# Substitutions in a minibinder against monoterpene epsilon-lactone hydrolase

The target was monoterpene epsilon-lactone hydrolase.

Target sequence: MSVLRPLLNGYLRLVEKRKLARTRDVHKIRRDFAKTARLLFRAPRGTQITRSRLVGAGEVLRVTPAQTRSDLVIFYIHGGGFVFGSPDTHGAMLGALAQRLGAVAVLPYYRLAPEAPFPAAIEDVAAAYQALLDSGVSAQNIIVGGDSAGGALAFNLLSRLCAASGPLPRALFSFSPLTDFLHEGASFRENAAREAVLPAAQAGLMAEMYLAGADPRDPDISPLLASYPGAPPVWITVGSTEILRDDARRMAAHLRDQGVSASLEEEHDLPHVWPIFHNTLPEARVTLDALARWITQVPPTATES

Starting binder sequence: DDDDDDDDDDDDDDKDLDKIKDKYEDKFHDAFKEFDKKQDSHHHHGHHHGEDSDDYREFYKNMKKLFKDYRKDLKDLSQ

Backbone model:
Amino acid sequence: MSVLRPLLNGYLRLVEKRKLARTRDVHKIRRDFAKTARLLFRAPRGTQITRSRLVGAGEVLRVTPAQTRSDLVIFYIHGGGFVFGSPDTHGAMLGALAQRLGAVAVLPYYRLAPEAPFPAAIEDVAAAYQALLDSGVSAQNIIVGGDSAGGALAFNLLSRLCAASGPLPRALFSFSPLTDFLHEGASFRENAAREAVLPAAQAGLMAEMYLAGADPRDPDISPLLASYPGAPPVWITVGSTEILRDDARRMAAHLRDQGVSASLEEEHDLPHVWPIFHNTLPEARVTLDALARWITQVPPTATES
Amino acid sequence: DDDDDDDDDDDDDDKDLDKIKDKYEDKFHDAFKEFDKKQDSHHHHGHHHGEDSDDYREFYKNMKKLFKDYRKDLKDLSQ
Repeated sequence: MSVLRPLLNGYLRLVEKRKLARTRDVHKIRRDFAKTARLLFRAPRGTQITRSRLVGAGEVLRVTPAQTRSDLVIFYIHGGGFVFGSPDTHGAMLGALAQRLGAVAVLPYYRLAPEAPFPAAIEDVAAAYQALLDSGVSAQNIIVGGDSAGGALAFNLLSRLCAASGPLPRALFSFSPLTDFLHEGASFRENAAREAVLPAAQAGLMAEMYLAGADPRDPDISPLLASYPGAPPVWITVGSTEILRDDARRMAAHLRDQGVSASLEEEHDLPHVWPIFHNTLPEARVTLDALARWITQVPPTATES
Repeated sequence: DDDDDDDDDDDDDDKDLDKIKDKYEDKFHDAFKEFDKKQDSHHHHGHHHGEDSDDYREFYKNMKKLFKDYRKDLKDLSQ
């Protein structure tokens, strides 16, 4: 563990956790996070970031590495409690992953709560996935990813595809995913003080804004309650002091119980979605290296069957 | 280890504590901007140095100093 981990965690608790805990004004939360992202998150040199529209869907951010050497496409669903964040705040991290893979990343702009509560975000994500297929990208070349709330949406998409016998992606990864809108994991309460980024009470309030009265026990909402028959390999990361630690642990077990190849990388006291800090935190770069290796090692014949 | 987080007592000093925290938010952001500028000034060859580079060591020292100064200002407030 680097000496920068405790300093970054200290900064996050003092500044970012505090800012998120102090307000319910989603517009302020969005502006503050956009400012933090511009300050802390930079894509590798030579990365091209463009905004465009997929035919039949909304806008996407396309992140193209300096050298494209793979037909893989990373379809990435950003986090932000369903109420903040954007492809623009997460594009730099996807630039770092895209560079490692020599692959393009595509991040859909999806509608946010409270203006557009459930099911708007998952409808937008599903439409963007279909539009990517319609543009000529083979599903077997798509790697789906997401963090936090975006992890929930990634698993929601996967469950819908599994249920419909639809074109499944080659693999799925998630950083610190939300999987249980009931918040029944012990870590949600037990790690509330240790968690560096996400205040437990505020995470609950943001989820309520998203649900807008929808039932958290709905398998189309809580990934932990859904089925994933025939799902491709899944890779999950979580920090040991996160409130979502047990969401990740239970999700990995749930996937394995259904015969899905699921990898869980639980790391000591790394912050919520630590790969996003790849410019400053060495552990973030190590995790992105490990993820890239895992993606290239997913067997093509197993994924293609 | 969340012991370094300040416990906000629910009293009249919350505004003074918030002013200190806002001051250090600005100072931490300046430290990130300084680090970013130094990474850009090494643009001549387009190479990253690892976590052992002089830029990373300076950033680490700046962050440590800011936490030390923050803790001191908190101590002075509580007196």

All structures and changes in binding were computed, and none was measured.

## Candidate 1: F35K

In binder helix 1, F35 rested against target T280. There was reason to expect that F35K would make binding far weaker. No reliable pose emerged, possibly because a charged side chain was ill suited to this hydrophobic position. The starting design remained the incumbent.

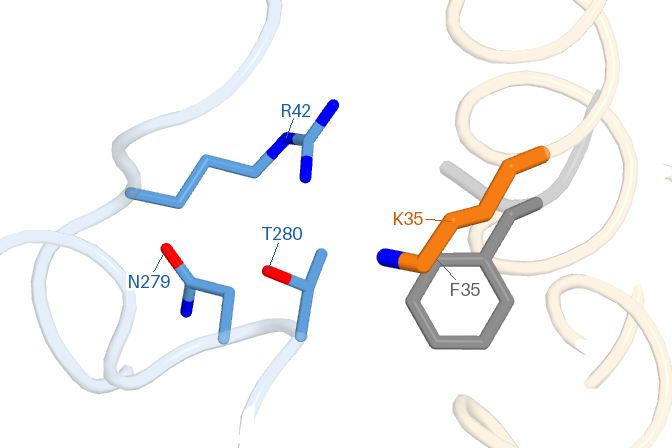
F35K with target R42, N279 and T280, showing the old side chain in gray, the new in orange and target residues in blue. Each close-up shows one of several predicted models, with close polar atoms joined by dashes; some don't hold up in repeat predictions, and the text doesn't count them.

## Candidate 2: H45K

Binder loop residue H45 had no persistent target contact. The H45K variant was expected to bind about as tightly as the incumbent. The lysine also found no steady partner, which probably explained the result, and it was not kept.

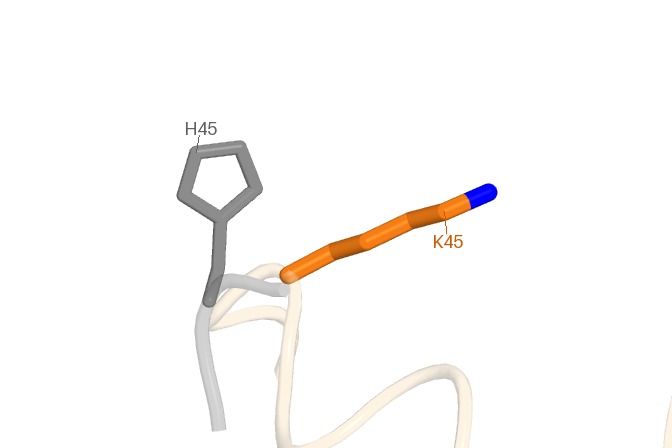
H45K, with no target residue near enough to draw.

## Candidate 3: E25A

In binder helix 1, E25 lay against target V15 and K19, forming a salt bridge with the latter. With E25A, predicted binding was comparable. Alanine retained only V15, and binder K33 lost target L39. The salt bridge thus seemed to offer little net benefit. The incumbent stood.

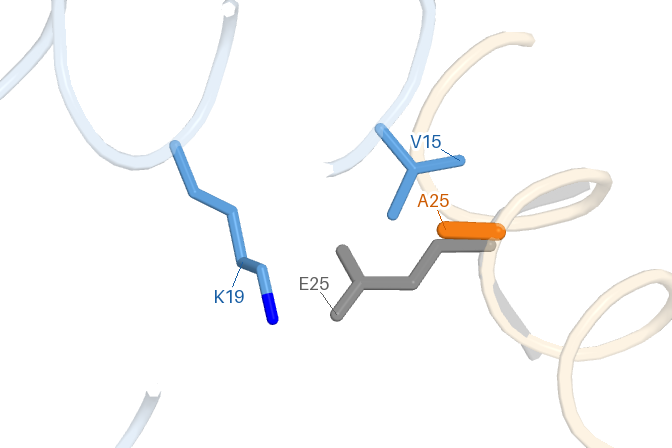
E25A with target V15 and K19.

## Candidate 4: K21Y and Y24S

In binder helix 1, K21 touched target L14 and the similarly charged R18, while Y24 had no stable target contact. Together, K21Y and Y24S were predicted to be strongly destabilizing for binding. The variant could not be placed reliably, so contacts offered no explanation and neither substitution could be singled out. The pair was discarded.

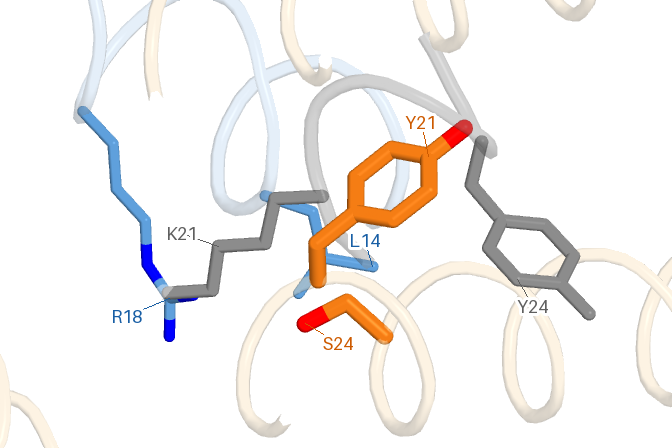
K21Y and Y24S with target L14 and R18.

## Candidate 5: K21Y and K37D

Binder K21, beside target L14 and R18, was again replaced, this time along with K37, a helix 1 residue lacking a steady target partner. The prediction for K21Y with K37D was improved binding, and this candidate became the incumbent.

The pose shifted. Y21 lay against target R18, K19 and R22, and D37 formed a salt bridge with target R42. Binder L17 gained target R22, and binder D22 exchanged its salt bridge to target R18 for bridges to K19 and K28. Binder D18 lost target R18, and binder E25 lost target V15. Reducing positive charge near a basic surface plausibly helped, as might an aromatic ring against long basic side chains, but the contributions were not separated.

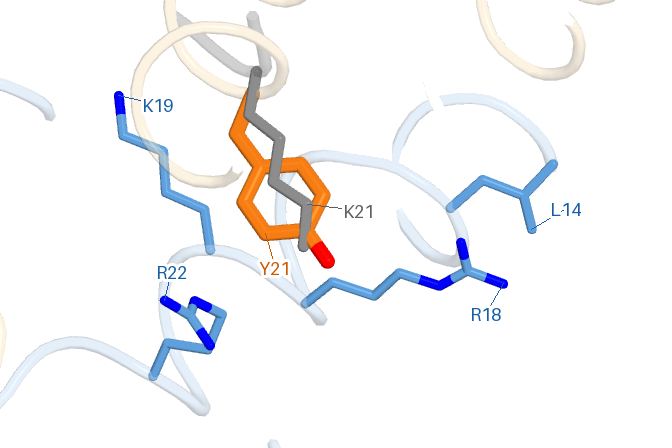
K21Y with target L14, R18, K19 and R22, the old binder superimposed on the new pose.

## Candidate 6: E25S

In the shifted pose, binder E25 touched target E16 and K19 and still formed the K19 salt bridge, but its charge sat near the acidic target residues E16 and D32. There was reason to expect that E25S would strengthen binding. Serine hydrogen-bonded to target E16, suggesting that a small neutral donor had replaced repulsion with a favorable contact. Alanine, which made little difference earlier, lacked the hydroxyl and had been tried before the shift. E25S was carried forward.

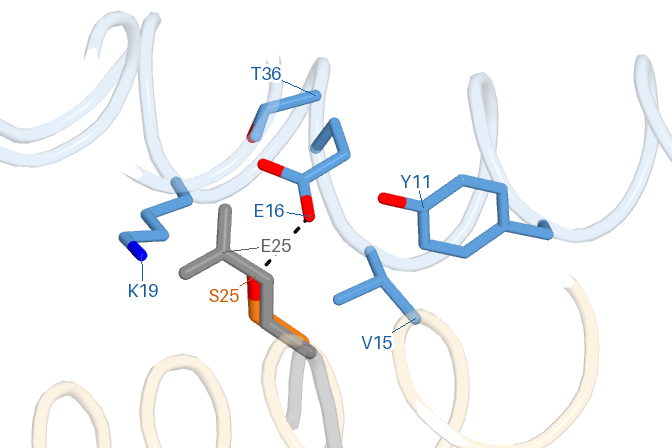
E25S with target Y11, V15, E16, K19 and T36.

## Candidate 7: F35L and F67M

Binder F35 now touched target L4, while F67 in helix 2 covered target G10, Y11 and L14. The F35L/F67M variant was expected to bind more weakly than the incumbent and was dropped.

L35 made no lasting target contact, and M67 kept only L14. Binder D36 left target T280 and took over the salt bridge to target R42 from D37, while binder F32 and D40 gained target L40 and R42, respectively. Reduced aromatic packing was a likely cause, although the cost could not be assigned to either position.

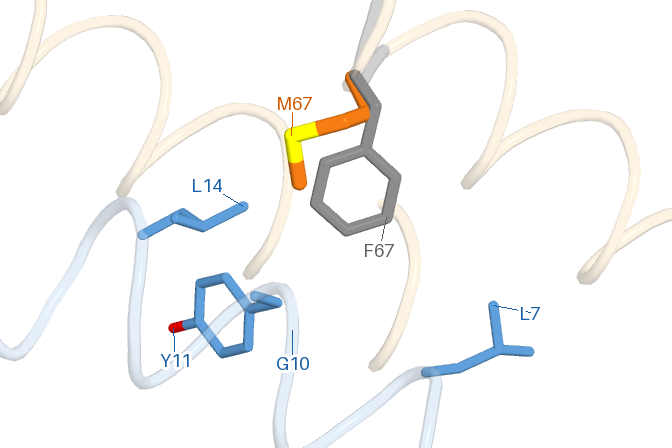
F67M with target L7, G10, Y11 and L14.

## Candidate 8: D14N and D36N

In binder helix 1, D14 held target R22 through a salt bridge and a backbone hydrogen bond, and D36 touched target N279 and hydrogen-bonded to T280. With D14N and D36N, modelled binding was comparable to the incumbent's. N14 only grazed R22, N36 preserved the aspartate's contacts, and binder F32 gained target L40. Neither charge appeared essential, though opposing effects might have cancelled. The pair was not kept.

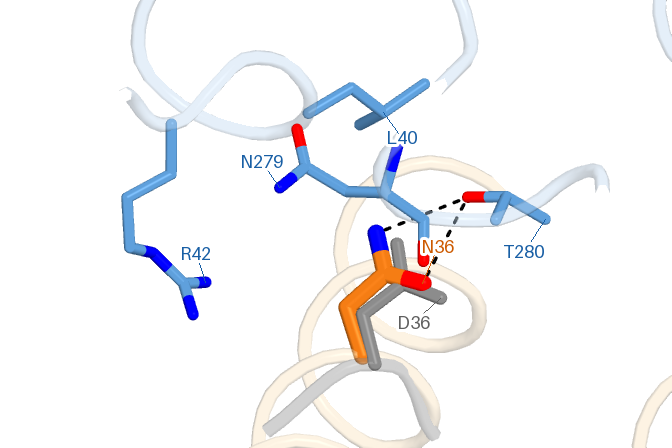
D36N with target L40, R42, N279 and T280.

## Candidate 9: D11K

D11, early in binder helix 1, did not consistently contact the target. D11K was predicted to be neutral for binding. Lysine likewise stayed unengaged, so the charge reversal probably lay too far from the interface to matter. The incumbent was retained.

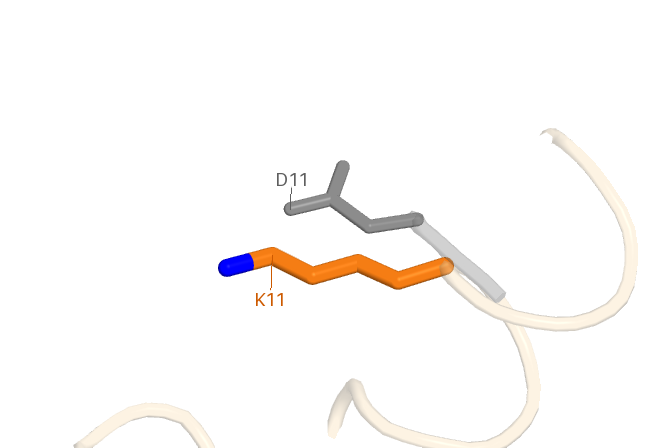
D11K, with no target residue within drawing range.

## Candidate 10: F32R and E51Y

F32 in binder helix 1 nestled against target L8, Y11 and T280, whereas loop residue E51 only brushed target S2 and V3. The prediction for F32R with E51Y was greatly weakened binding, and the pair was rejected. No dependable pose was found. Placing arginine in largely nonpolar surroundings was a plausible cause, but an effect of E51Y could not be excluded.

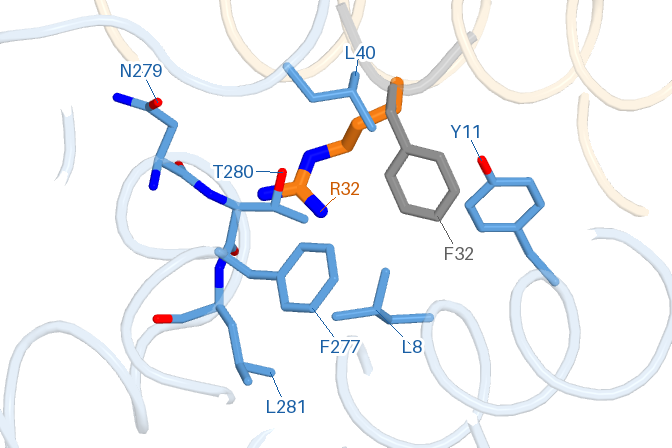
F32R with target L8, Y11, L40, F277, N279, T280 and L281, the variant superimposed on the earlier pose.

## Candidate 11: F32L

Binder F32, the partner of target L8, Y11 and T280, was next changed alone. There was reason to expect that F32L would make binding neither stronger nor weaker. Leucine contacted target Y11 and L40, while binder Y56 lost target V3. An aliphatic side chain apparently served about as well as the ring. The incumbent kept F32.

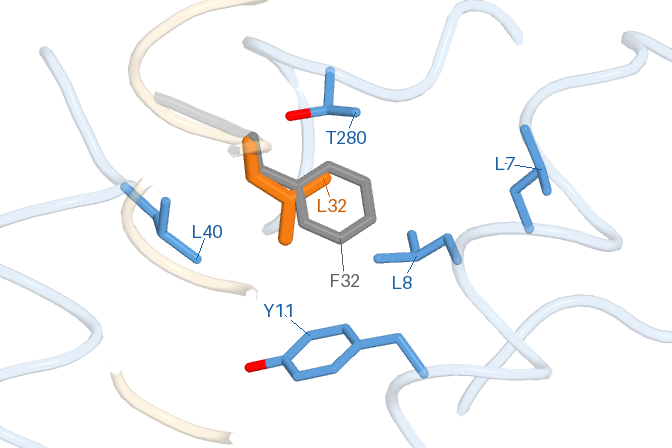
F32L with target L7, L8, Y11, L40 and T280.

## Candidate 12: M63V

In binder helix 2, M63 leaned on target L7. The M63V variant was expected to bind about as tightly as the incumbent. The shorter valine scarcely reached L7, implying that this contact contributed little, perhaps because binder F59 and Y60 also covered that residue. M63 was retained.

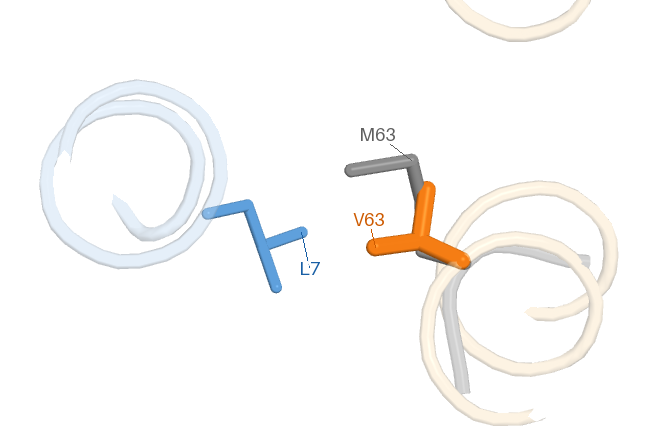
M63V with target L7.

## Candidate 13: F28L and Y70N

F28 in binder helix 1 contacted target Y11 and V15. Y70 in helix 2 lay against target L14 and V15 and hydrogen-bonded to the L14 backbone. With F28L and Y70N, predicted binding was far poorer, and the incumbent stood. The variant had no well-defined pose. Removing both rings may have stripped the packing around target V15, although neither substitution was tested alone.

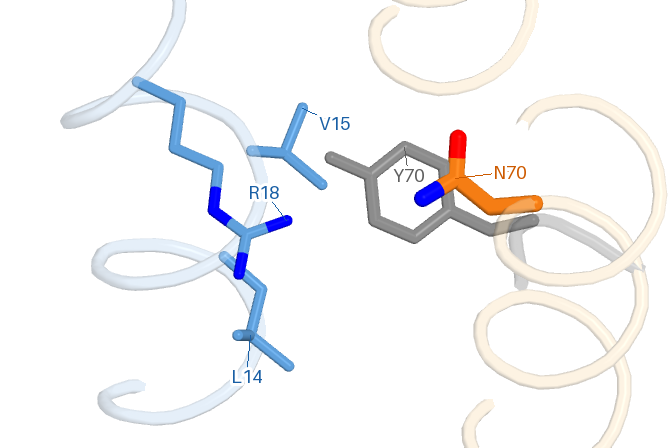
Y70N with target L14, V15 and R18, the variant superimposed on the earlier pose.

## Candidate 14: F28L and H29Y

Binder F28 faced target Y11 and V15, and its neighbor H29 hydrogen-bonded to target Y11 and T36 while touching L39 and L40. F28L with H29Y was predicted to destabilize binding severely and was discarded. No trustworthy pose resulted. Tyrosine may have been too bulky for the histidine's site, but F28L, shared with the previous candidate, could also have accounted for both losses.

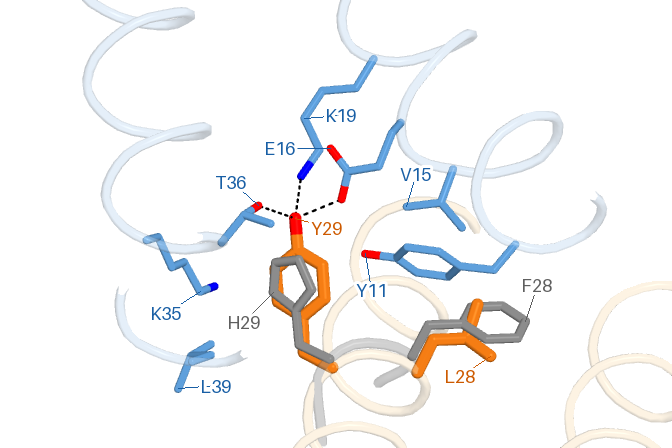
H29Y and F28L with target Y11, V15, E16, K19, K35, T36 and L39.

## Candidate 15: Y24S

In the incumbent, binder Y24 made only glancing contact with target V15. The prediction for Y24S was essentially unchanged binding, and it was not adopted. Serine settled against V15, and binder Y70 gained a hydrogen bond to target R18, so the ring at position 24 seemed dispensable. Because Y24S was tolerated here alongside Y21, the large loss in candidate 4 probably depended on the background, which then lacked K37D and E25S.

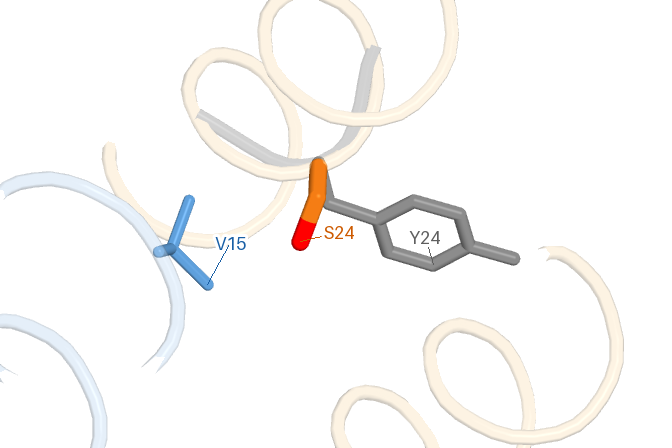
Y24S with target V15.

## Candidate 16: H44R

Binder loop residue H44 had no regular target partner. There was reason to expect that H44R would leave binding about the same. The arginine lay against target R45, where added packing may have been offset by repulsion between like charges. The incumbent was unchanged.

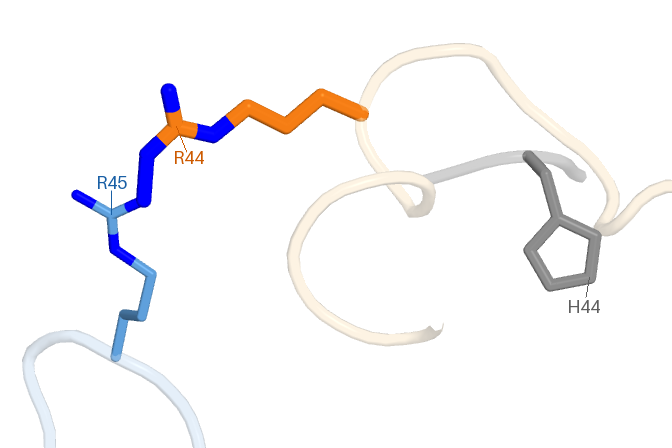
H44R with target R45, the old binder superimposed on the new pose.

## The design carrying K21Y, E25S and K37D

Candidate 6 was the best design overall. It had a confidently modelled interface and was predicted to bind better than the starting design.

Final binder sequence: DDDDDDDDDDDDDDKDLDKIYDKYSDKFHDAFKEFDDKQDSHHHHGHHHGEDSDDYREFYKNMKKLFKDYRKDLKDLSQ

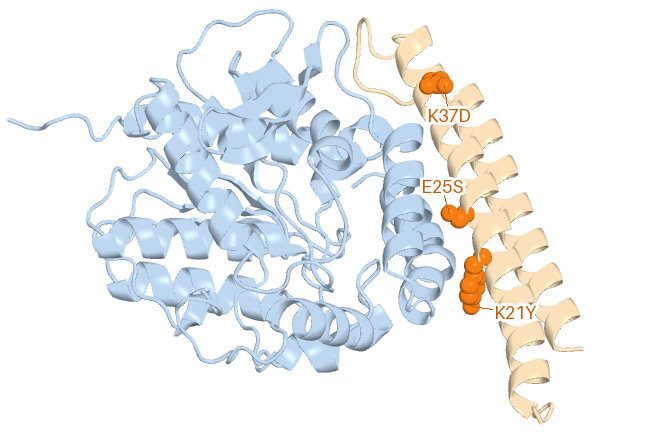
The final complex, with the target in pale blue, the binder in pale orange and side chains differing from the start as orange spheres.

## What the predictions favored

The predictions favored a hydrophobic binder face over target L4, L7, L8, Y11, L14 and V15. Binder F28, F32, F35, F67 and Y70 appeared to carry this interface, supported by Y56, F59 and Y60, with H29 supplying hydrogen bonds. Position 32 accepted leucine and position 63 valine. The results argued for keeping the original rings at 28, 29, 35, 67 and 70, although most of that evidence came from paired substitutions.

Around this face, the preferred binder combined tyrosine at 21 against target R18, K19 and R22, an acid at 37 opposite target R42, and a small neutral hydrogen-bond donor at 25 beside target E16. The substitutions tried at binder positions 11, 44 and 45 offered no predicted gain. The features to avoid were positive charge at binder position 35 and probably 32, removal of interface rings in pairs, and charges at 21 and 25 that matched those of neighboring target residues.